# Stepwise substitutions in a nanobody designed against SecB

The target is the preprotein translocase subunit SecB from Rikenellaceae.

Target sequence: MNTETNILFSLESIEEILYSISSCDSMAHTCINRETLRVQFMTQTFLNIKNNQVKIKVGTKYDIQEVSVLNLELLFVFGINNIDNLVSVDRDNMKLNFKADLIPTFINVAIGGMRGVLYEKVKSTILEAYPLPLIDLQELIKQNTFHVEE

Starting nanobody (numbered sequentially, not by an antibody scheme): QVQLQESGGGLVQAGGSLRLSCAASEHTSSILAMGWFRQAPGKEREFVAAINWKGTKTYYADSVKGRFTISRDNAKRTQYLQMSSLKPEDTAVYYCAATNVVGRPAIEEKYKYWGQGTQVTVSS

Here is the predicted structure of the unmutated complex.
């Protein structure tokens, strides 16, 4: 666990970017089980250096027999007291220089929040029995992309 | 919103030269690199060249190294692709693009802003 005595951060907001779910009637003729259900998960990280913010976008899609039945995207906005103590942008080499290892912590917070929101969104649907699967954090970090914002 | 406008395409004989230009509508601090991609009929769009925003680093696809040169005029917010020793296989629609995503600039999926494309035809 990284405890940063020089870096203070807070969760400033959670924003719903996208939500769609198929109606119960349209799902009634699908064959849902572990063999027909596919769940995808994604993350993207946005850095707003000027505003001292790190934003984590998390998304999930549920497909039954290759038909999309659920799509949810959330944006978690973290405020940093001094983002220069966390990261700098090397525009010449198009890379980031991280000074502290907080991004995995932010992704974990976003995953937990997504699981809670998803639970409420799918309550009383046939998808209620299929919570967000356990997520391989190392795979997510490897696939996570970093976007510079103004 | 960054808007990109290509110019300079046309018809040229094999062995000839063309210079493509890409003008950006505004300066933005989030853009990390500008690039050129091309798409031949019936083929996937492919990377051609890229330049970092400051103009100090360049990147080229192997198929164009030594023949194409990317450059930038910061005062005019304009990127240039000087194409020399053109071959019929260079025939394609050429797209200017810009990215705010960290990492290698040769990856098409990182590019958020795209121009409309300009046709380059190299006759044999």
């Amino acid at each position: 666990m990284n405890t940063e005595t020089n870096i203070l951060f807070s969760l400033e907001s959670i924003e719903e970017i996208l939500y769609s779910i198929s109606s119960c009637d349209s799902m009634a003729h699908t064959c849902i089980n572990r063999e027909t259900l596919r769940v995808q998960f994604m993350t993207q990280t946005f850095l707003n250096i000027k505003n001292n913010q790190v934003k984590i976008k998390v998304g999930t899609k549920y497909d039954i027999q290759e038909v999309s039945v659920l799509n949810l995207e959330l944006l978690f906005v973290f405020g940093i007291n001094n983002i220069d103590n966390l990261v700098s942008v090397d525009r010449d080499n198009m890379k980031l220089n991280f000074k502290a290892d907080l991004i995995p912590t932010f992704i974990n917070v976003a995953i937990g929040g997504m699981r809670g929101v998803l639970y409420e969104k799918v309550k009383s649907t046939i998808l209620e029995a299929y919570p967000l699967p356990l997520i391989d954090l190392q795979e997510l970090i490897k696939q996570n992309t970093f976007h510079v914002e103004e | 919103q960054v808007q990109l406008q290509e110019s300079g395409g046309g018809l040229v004989q094999a062995g000839g030269s063309l210079r493509l230009s890409c003008a950006a509508s505004e300066h933005t601090s989030s853009i990390l690199a500008m690039g050129w991609f091309r798409q031949a009929p019936g083929k996937e769009r492919e990377f051609v060249a890229a330049i970092n925003w400051k103009g100090t680093k360049t990147y080229y696809a192997d198929s164009v190294k030594g023949r194409f040169t990317i450059s930038r005029d910061n005062a005019k917010r304009t990127q240039y692709l000087q194409m020399s020793s053109l071959k019929p296989e260079d025939t394609a629609v050429y797209y200017c693009a810009a990215t705010n995503v960290v990492g290698r600039p040769a990856i098409e999926e990182k590019y958020k802003y795209w121009g409309q494309g300009t046709q380059v035809t190299v006759s044999s």

Every structure and binding outcome below comes from computational prediction, and none has been measured.

Step 1. The first substitution is Y59A, in CDR2 of the binder, where the tyrosine rests against target M94. Here Y59A sharply lowers predicted binding, and the variant cannot be placed reliably on the target. Alanine leaves only a methyl group where a ring was, so the likely cause is the loss of a broad surface against the methionine. The starting design remains the current lead.

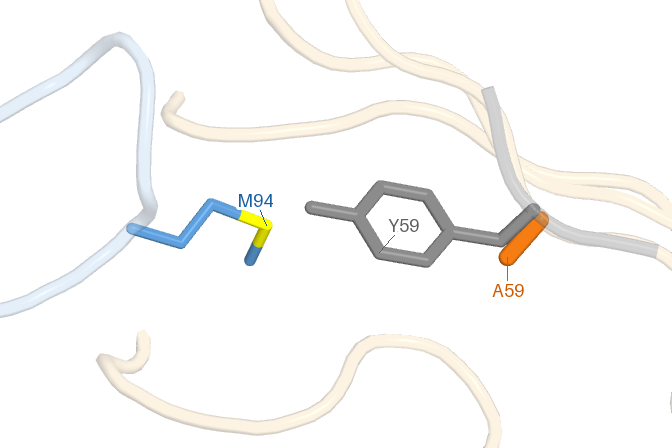
Y59A beside target M94, with the old side chain in gray, the new one in orange and target residues in blue, as in all the close-ups. The close-ups each come from a single predicted structure, whose polar contacts are dashed; only those that persist from model to model count as bonds in the text.

Step 2. G103D alters a CDR3 glycine that forms a backbone-to-backbone hydrogen bond with target M94. Applied to the current lead, it strongly disfavors predicted binding, and no dependable complex emerges. Glycine allows close approach and backbone angles that other residues resist. Aspartate probably crowds or distorts this pairing, besides bringing a charge near a nonpolar side chain.

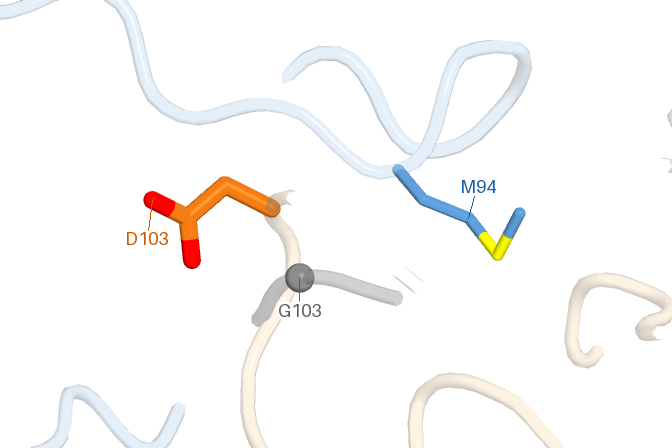
G103D beside target M94.

Step 3. L32D replaces a CDR1 leucine that lies against target V148. When introduced into this binder, it is predicted to impair binding severely, leaving the binding position uncertain. Aspartate is shorter than leucine and charged. Burying it against a valine would cost it its surrounding water while giving up a hydrophobic contact, which plausibly explains the loss.

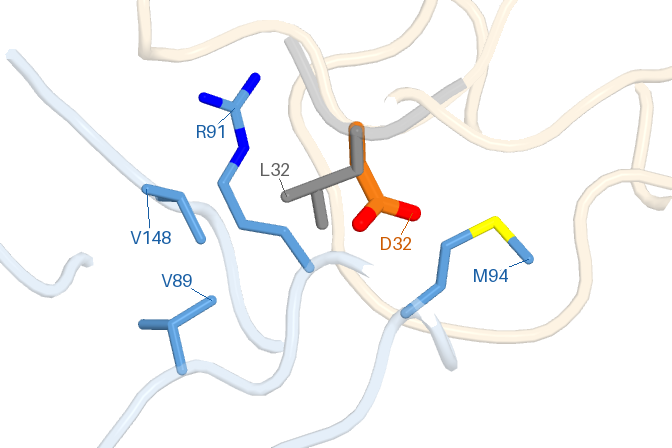
L32D, overlaid on the earlier design's pose, with target V89, R91, M94 and V148.

Step 4. The binder is changed by W53Y + K110H. In CDR2, W53 leans on target R91, while K110 in CDR3 has no lasting contact with the target. What follows for predicted binding is enhancement. Y53 keeps the contact with R91, and H110 just grazes target T145. Tyrosine, like tryptophan, offers an aromatic face that suits arginine, but the contacts change little and neither substitution can be credited alone. Both are carried forward in the current lead.

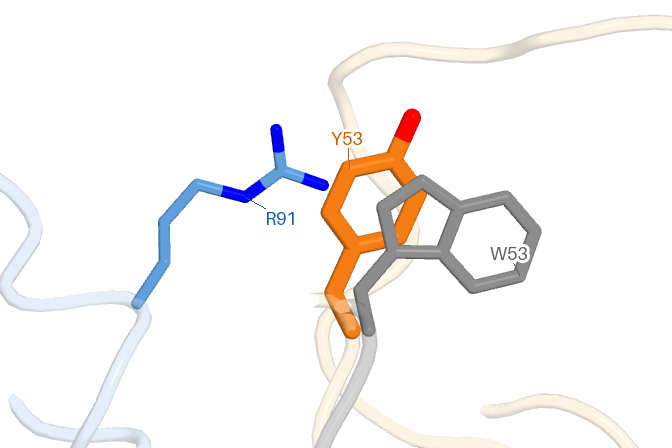
W53Y beside target R91.

Step 5. S29E falls in CDR1, where the serine's backbone now hydrogen-bonds to target R91 and E150. With S29E, the binder is predicted to grip the target about the same. E29 makes the same backbone bonds, which suggests that these do not need a serine side chain and that the added charge finds no useful partner. The current lead keeps S29.

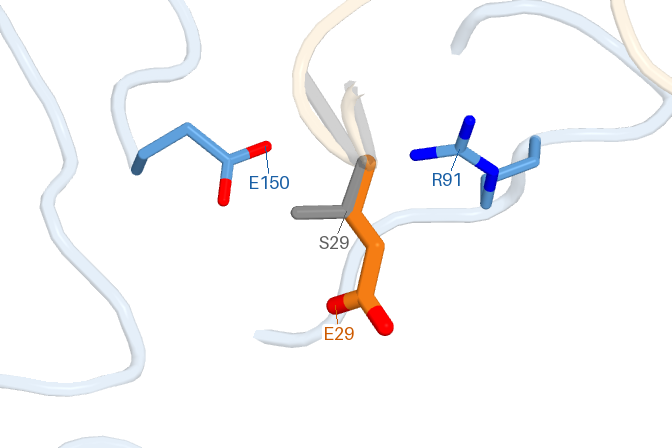
S29E with target R91 and E150.

Step 6. S29F + P105F alters that same serine along with a CDR3 proline that sits against target M94. The pair makes the binder bind far worse in the prediction, with no trustworthy arrangement on the target. Since position 29 accepts glutamate, suspicion falls on the loss of a compact, loop-stiffening proline. However, phenylalanine at 29 could be disruptive too, and the two effects are not separated.

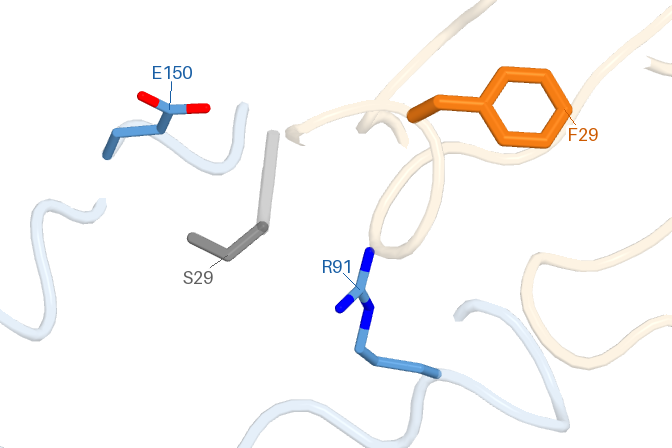
S29F, overlaid on the earlier design's pose, with target R91 and E150.

Step 7. V101L lengthens a CDR3 side chain that touches target H147. Here one extra carbon greatly lowers predicted binding, and the complex is no longer modelled with confidence. Both residues are hydrophobic, so shape is the likelier issue. Valine is compact and favors an extended backbone, which may matter between binder N100 and V102, both of which pair with a target strand.

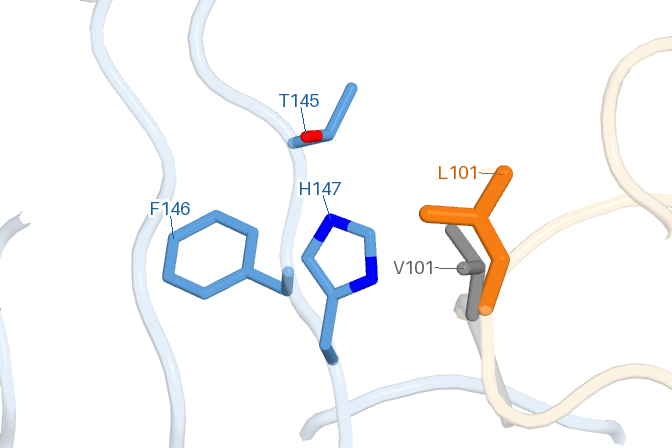
V101L with target T145, F146 and H147.

Step 8. L32A + Y59E replaces the binder leucine next to target V148 and the tyrosine next to target M94. Applied to the current lead, the pair heavily disfavors predicted binding and yields no reliable docking position. Each substitution strips away nonpolar surface, and glutamate also adds a charge. Either could be enough, given steps 1 and 3, so the loss cannot be divided between them.

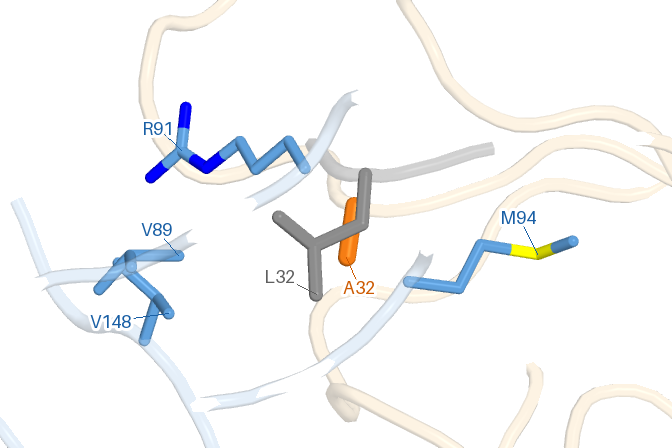
L32A with target V89, R91, M94 and V148.

Step 9. T28S removes a methyl group from a CDR1 threonine that both hydrogen-bonds to target E150 and rests against it. When introduced into this binder, it improves predicted binding. S28 keeps the hydrogen bond and gives up the packing contact. A small polar residue may settle more easily beside the target's charged end, although the contacts alone do not explain the gain. T28S joins the current lead.

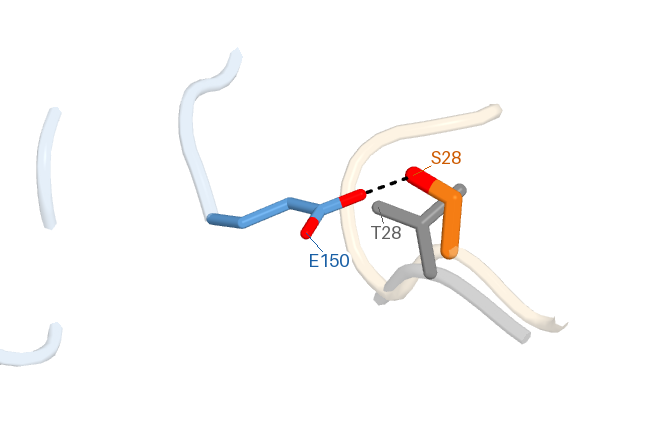
T28S beside target E150.

Step 10. The binder is changed by K57Y, at a CDR2 lysine that lies along target D92 and hydrogen-bonds to target N93. What follows is a large impairment of predicted binding. Y57 still bonds to N93 but loses the D92 contact, while binder N100 gains a contact with target V148. The contact changes seem too modest for such a drop, and a bulky, rigid ring may simply fit this polar spot poorly.

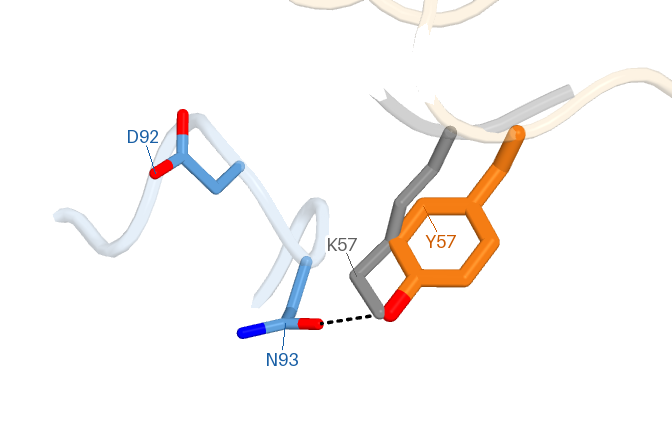
K57Y with target D92 and N93.

Step 11. K57T puts a short polar residue in place of the same lysine beside target D92 and N93. With K57T, the binder's predicted grip is about the same. T57 makes no persistent target contact, and binder N100 again settles against target V148. The lysine's charge and contacts therefore appear dispensable, which points to the added ring as the trouble in step 10. The current lead retains K57.

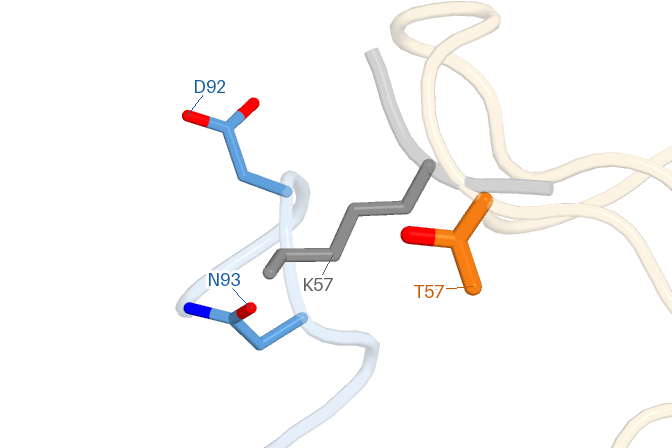
K57T with target D92 and N93.

Step 12. N100D changes a CDR3 asparagine that pairs its backbone with that of target V148 and also bonds to that backbone through its side chain. The substitution makes the binder bind far worse in the prediction, and its placement becomes unreliable. Aspartate has nearly the same shape but cannot donate a side-chain hydrogen bond. The probable cost is the lost donor, perhaps compounded by a negative charge near target E149 and E150.

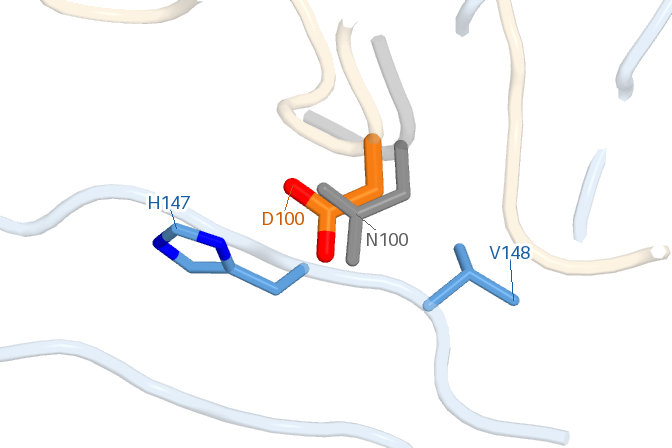
N100D with target H147 and V148.

Step 13. L32M + Y53N replaces two binder residues that now touch target R91, with L32 also touching V148. Here the pair lowers predicted binding by a wide margin. M32 spreads across target V89, R91, M94 and V148, and binder A33 gains contact with M94. However, N53 no longer holds on to the target, and binder G103 loses its backbone bond to M94. The missing ring, the disturbed pairing or both may outweigh the extra packing.

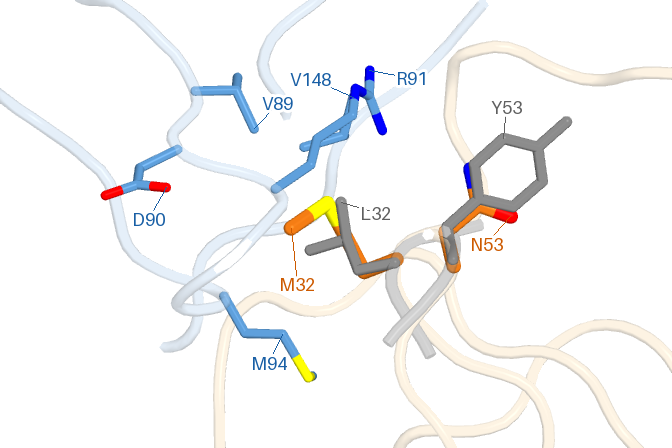
L32M + Y53N with target V89, D90, R91, M94 and V148.

Step 14. A106I enlarges a CDR3 residue that makes no stable contact with the target. Applied to the current lead, it favors predicted binding. I106 also stays clear of the target, so interface contacts do not account for the gain. One possibility is that the branched, nonpolar side chain steadies the loop next to binder P105. A106I is carried forward.

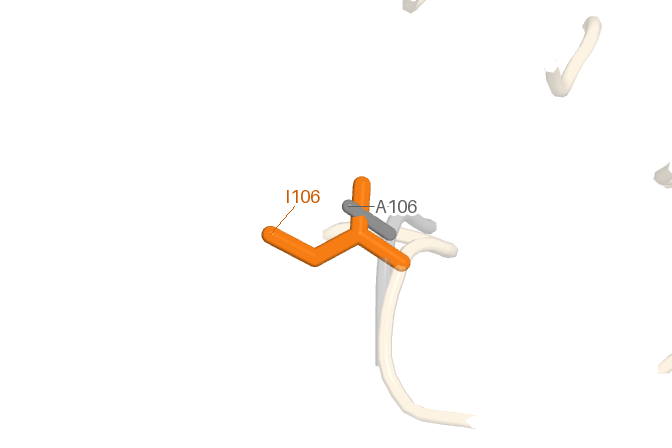
A106I, with no target residue close enough to be drawn.

Step 15. K54I + N100I replaces a CDR2 lysine that lies against target D92 in a salt bridge, and the asparagine bonded to the backbone of target V148. When introduced into this binder, the pair greatly impairs predicted binding. I54 touches D92 without the salt bridge. I100 keeps the backbone pairing and contacts target H147 and V148, but lacks the side-chain bond, while binder S30 gains a hydrogen bond to target E150. The new contacts apparently cannot replace the lost polar ones, though neither substitution is isolated.

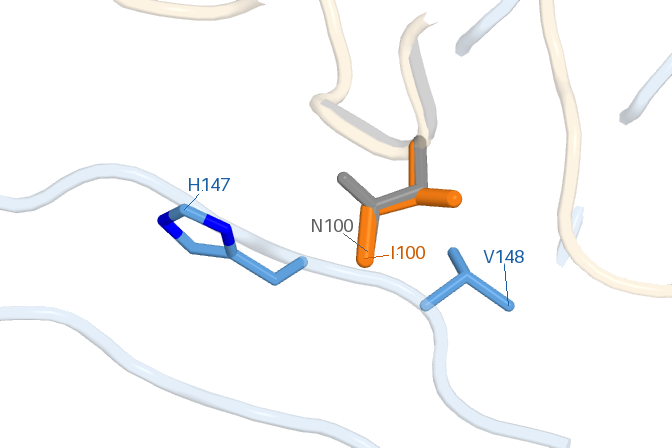
N100I with target H147 and V148.

Step 16. The binder is changed by L32F + V101T, where L32 contacts target R91 and V148, and V101 contacts target H147. What follows for predicted binding is impairment, though less severe than in step 15. F32 additionally reaches target V89 and M94, and T101 adds a hydrogen bond to H147 while staying against it. These added contacts do not explain a loss. The ring may crowd its site, or the hydroxyl may be costly to bury. The current lead keeps L32 and V101.

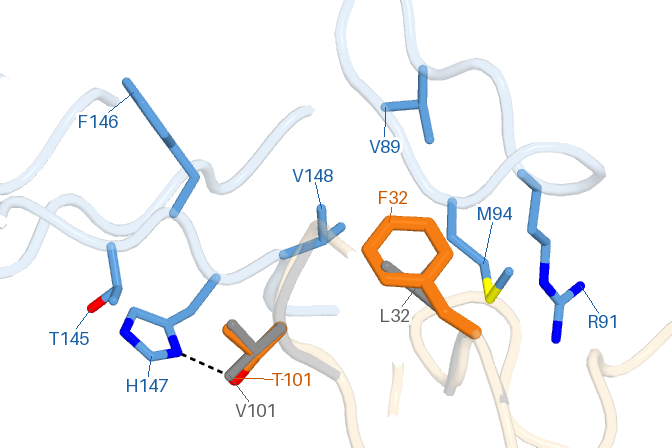
L32F + V101T with target V89, R91, M94, T145, F146, H147 and V148.

Step 17. I106K puts a charge at the CDR3 position where isoleucine sits away from the target. With I106K, the binder is predicted to grip the target worse. K106 makes no regular target contact either, so the effect is presumably indirect. A flexible lysine, like a small alanine, may support the loop less well than isoleucine, which is retained.

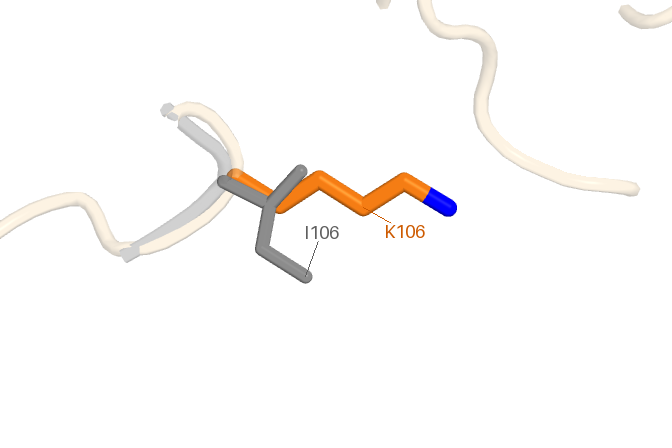
I106K, with no target residue near enough to show.

Step 18. S28I replaces the CDR1 serine, whose backbone hydrogen-bonds to target R91 in the current lead. The substitution makes the binder bind worse in the prediction. I28 rests against target E150, and the bond to R91 is gone. Threonine also pressed against E150 and fared worse than serine, so a branched side chain may hold this part of the loop in a less favorable position. S28 stays.

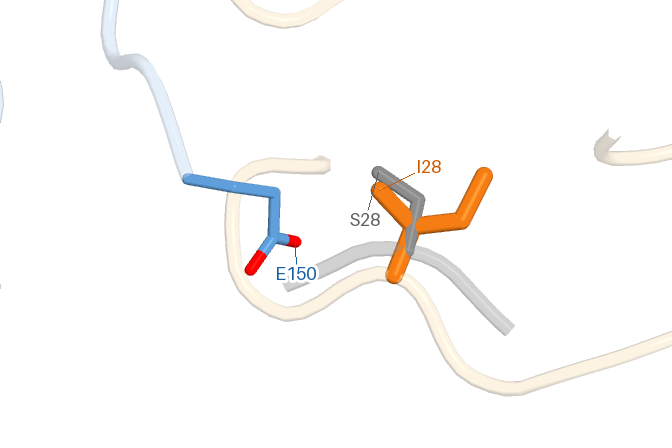
S28I beside target E150.

The best design overall is the lead from step 14, carrying T28S + W53Y + A106I + K110H. Its interface is modelled with confidence, and its predicted binding is far better than that of the starting nanobody.

Final sequence: QVQLQESGGGLVQAGGSLRLSCAASEHSSSILAMGWFRQAPGKEREFVAAINYKGTKTYYADSVKGRFTISRDNAKRTQYLQMSSLKPEDTAVYYCAATNVVGRPIIEEHYKYWGQGTQVTVSS

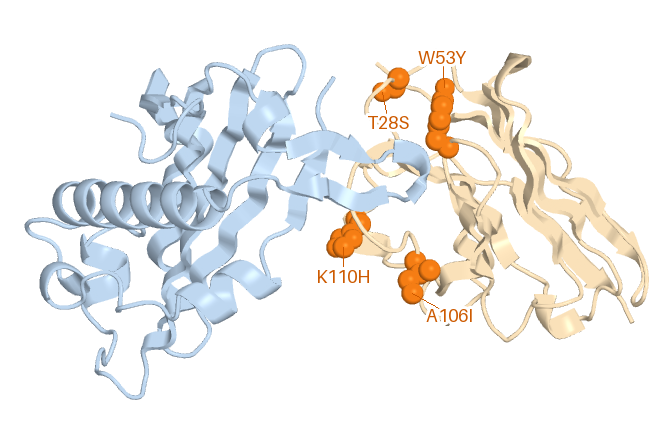
The final complex, with the target in pale blue, the binder in pale orange and the side chains that differ from the start as orange spheres.

Against this target, the predictions favor a CDR3 that pairs with exposed strand backbone: binder N100 with target V148, V102 with F146, and G103 with M94. They favor a side-chain hydrogen-bond donor at binder position 100, a compact valine at 101 against target H147, and glycine at 103. Around target M94 and V148 they favor nonpolar surfaces of the right size, supplied by binder L32, Y59 and probably P105.

At target R91 and D92, the favored designs have an aromatic ring at binder position 53 and a lysine at 54, although neither is tested alone. A small serine is preferred at binder position 28, and isoleucine at 106 seems to help indirectly. Position 29 tolerates glutamate, and 57 tolerates threonine. The predictions weigh against aspartate at 32, 100 or 103, removal of the ring at 59, and added bulk at 28, 57 or 101. They also discourage trading the existing backbone pairing and polar bonds for extra hydrophobic contact.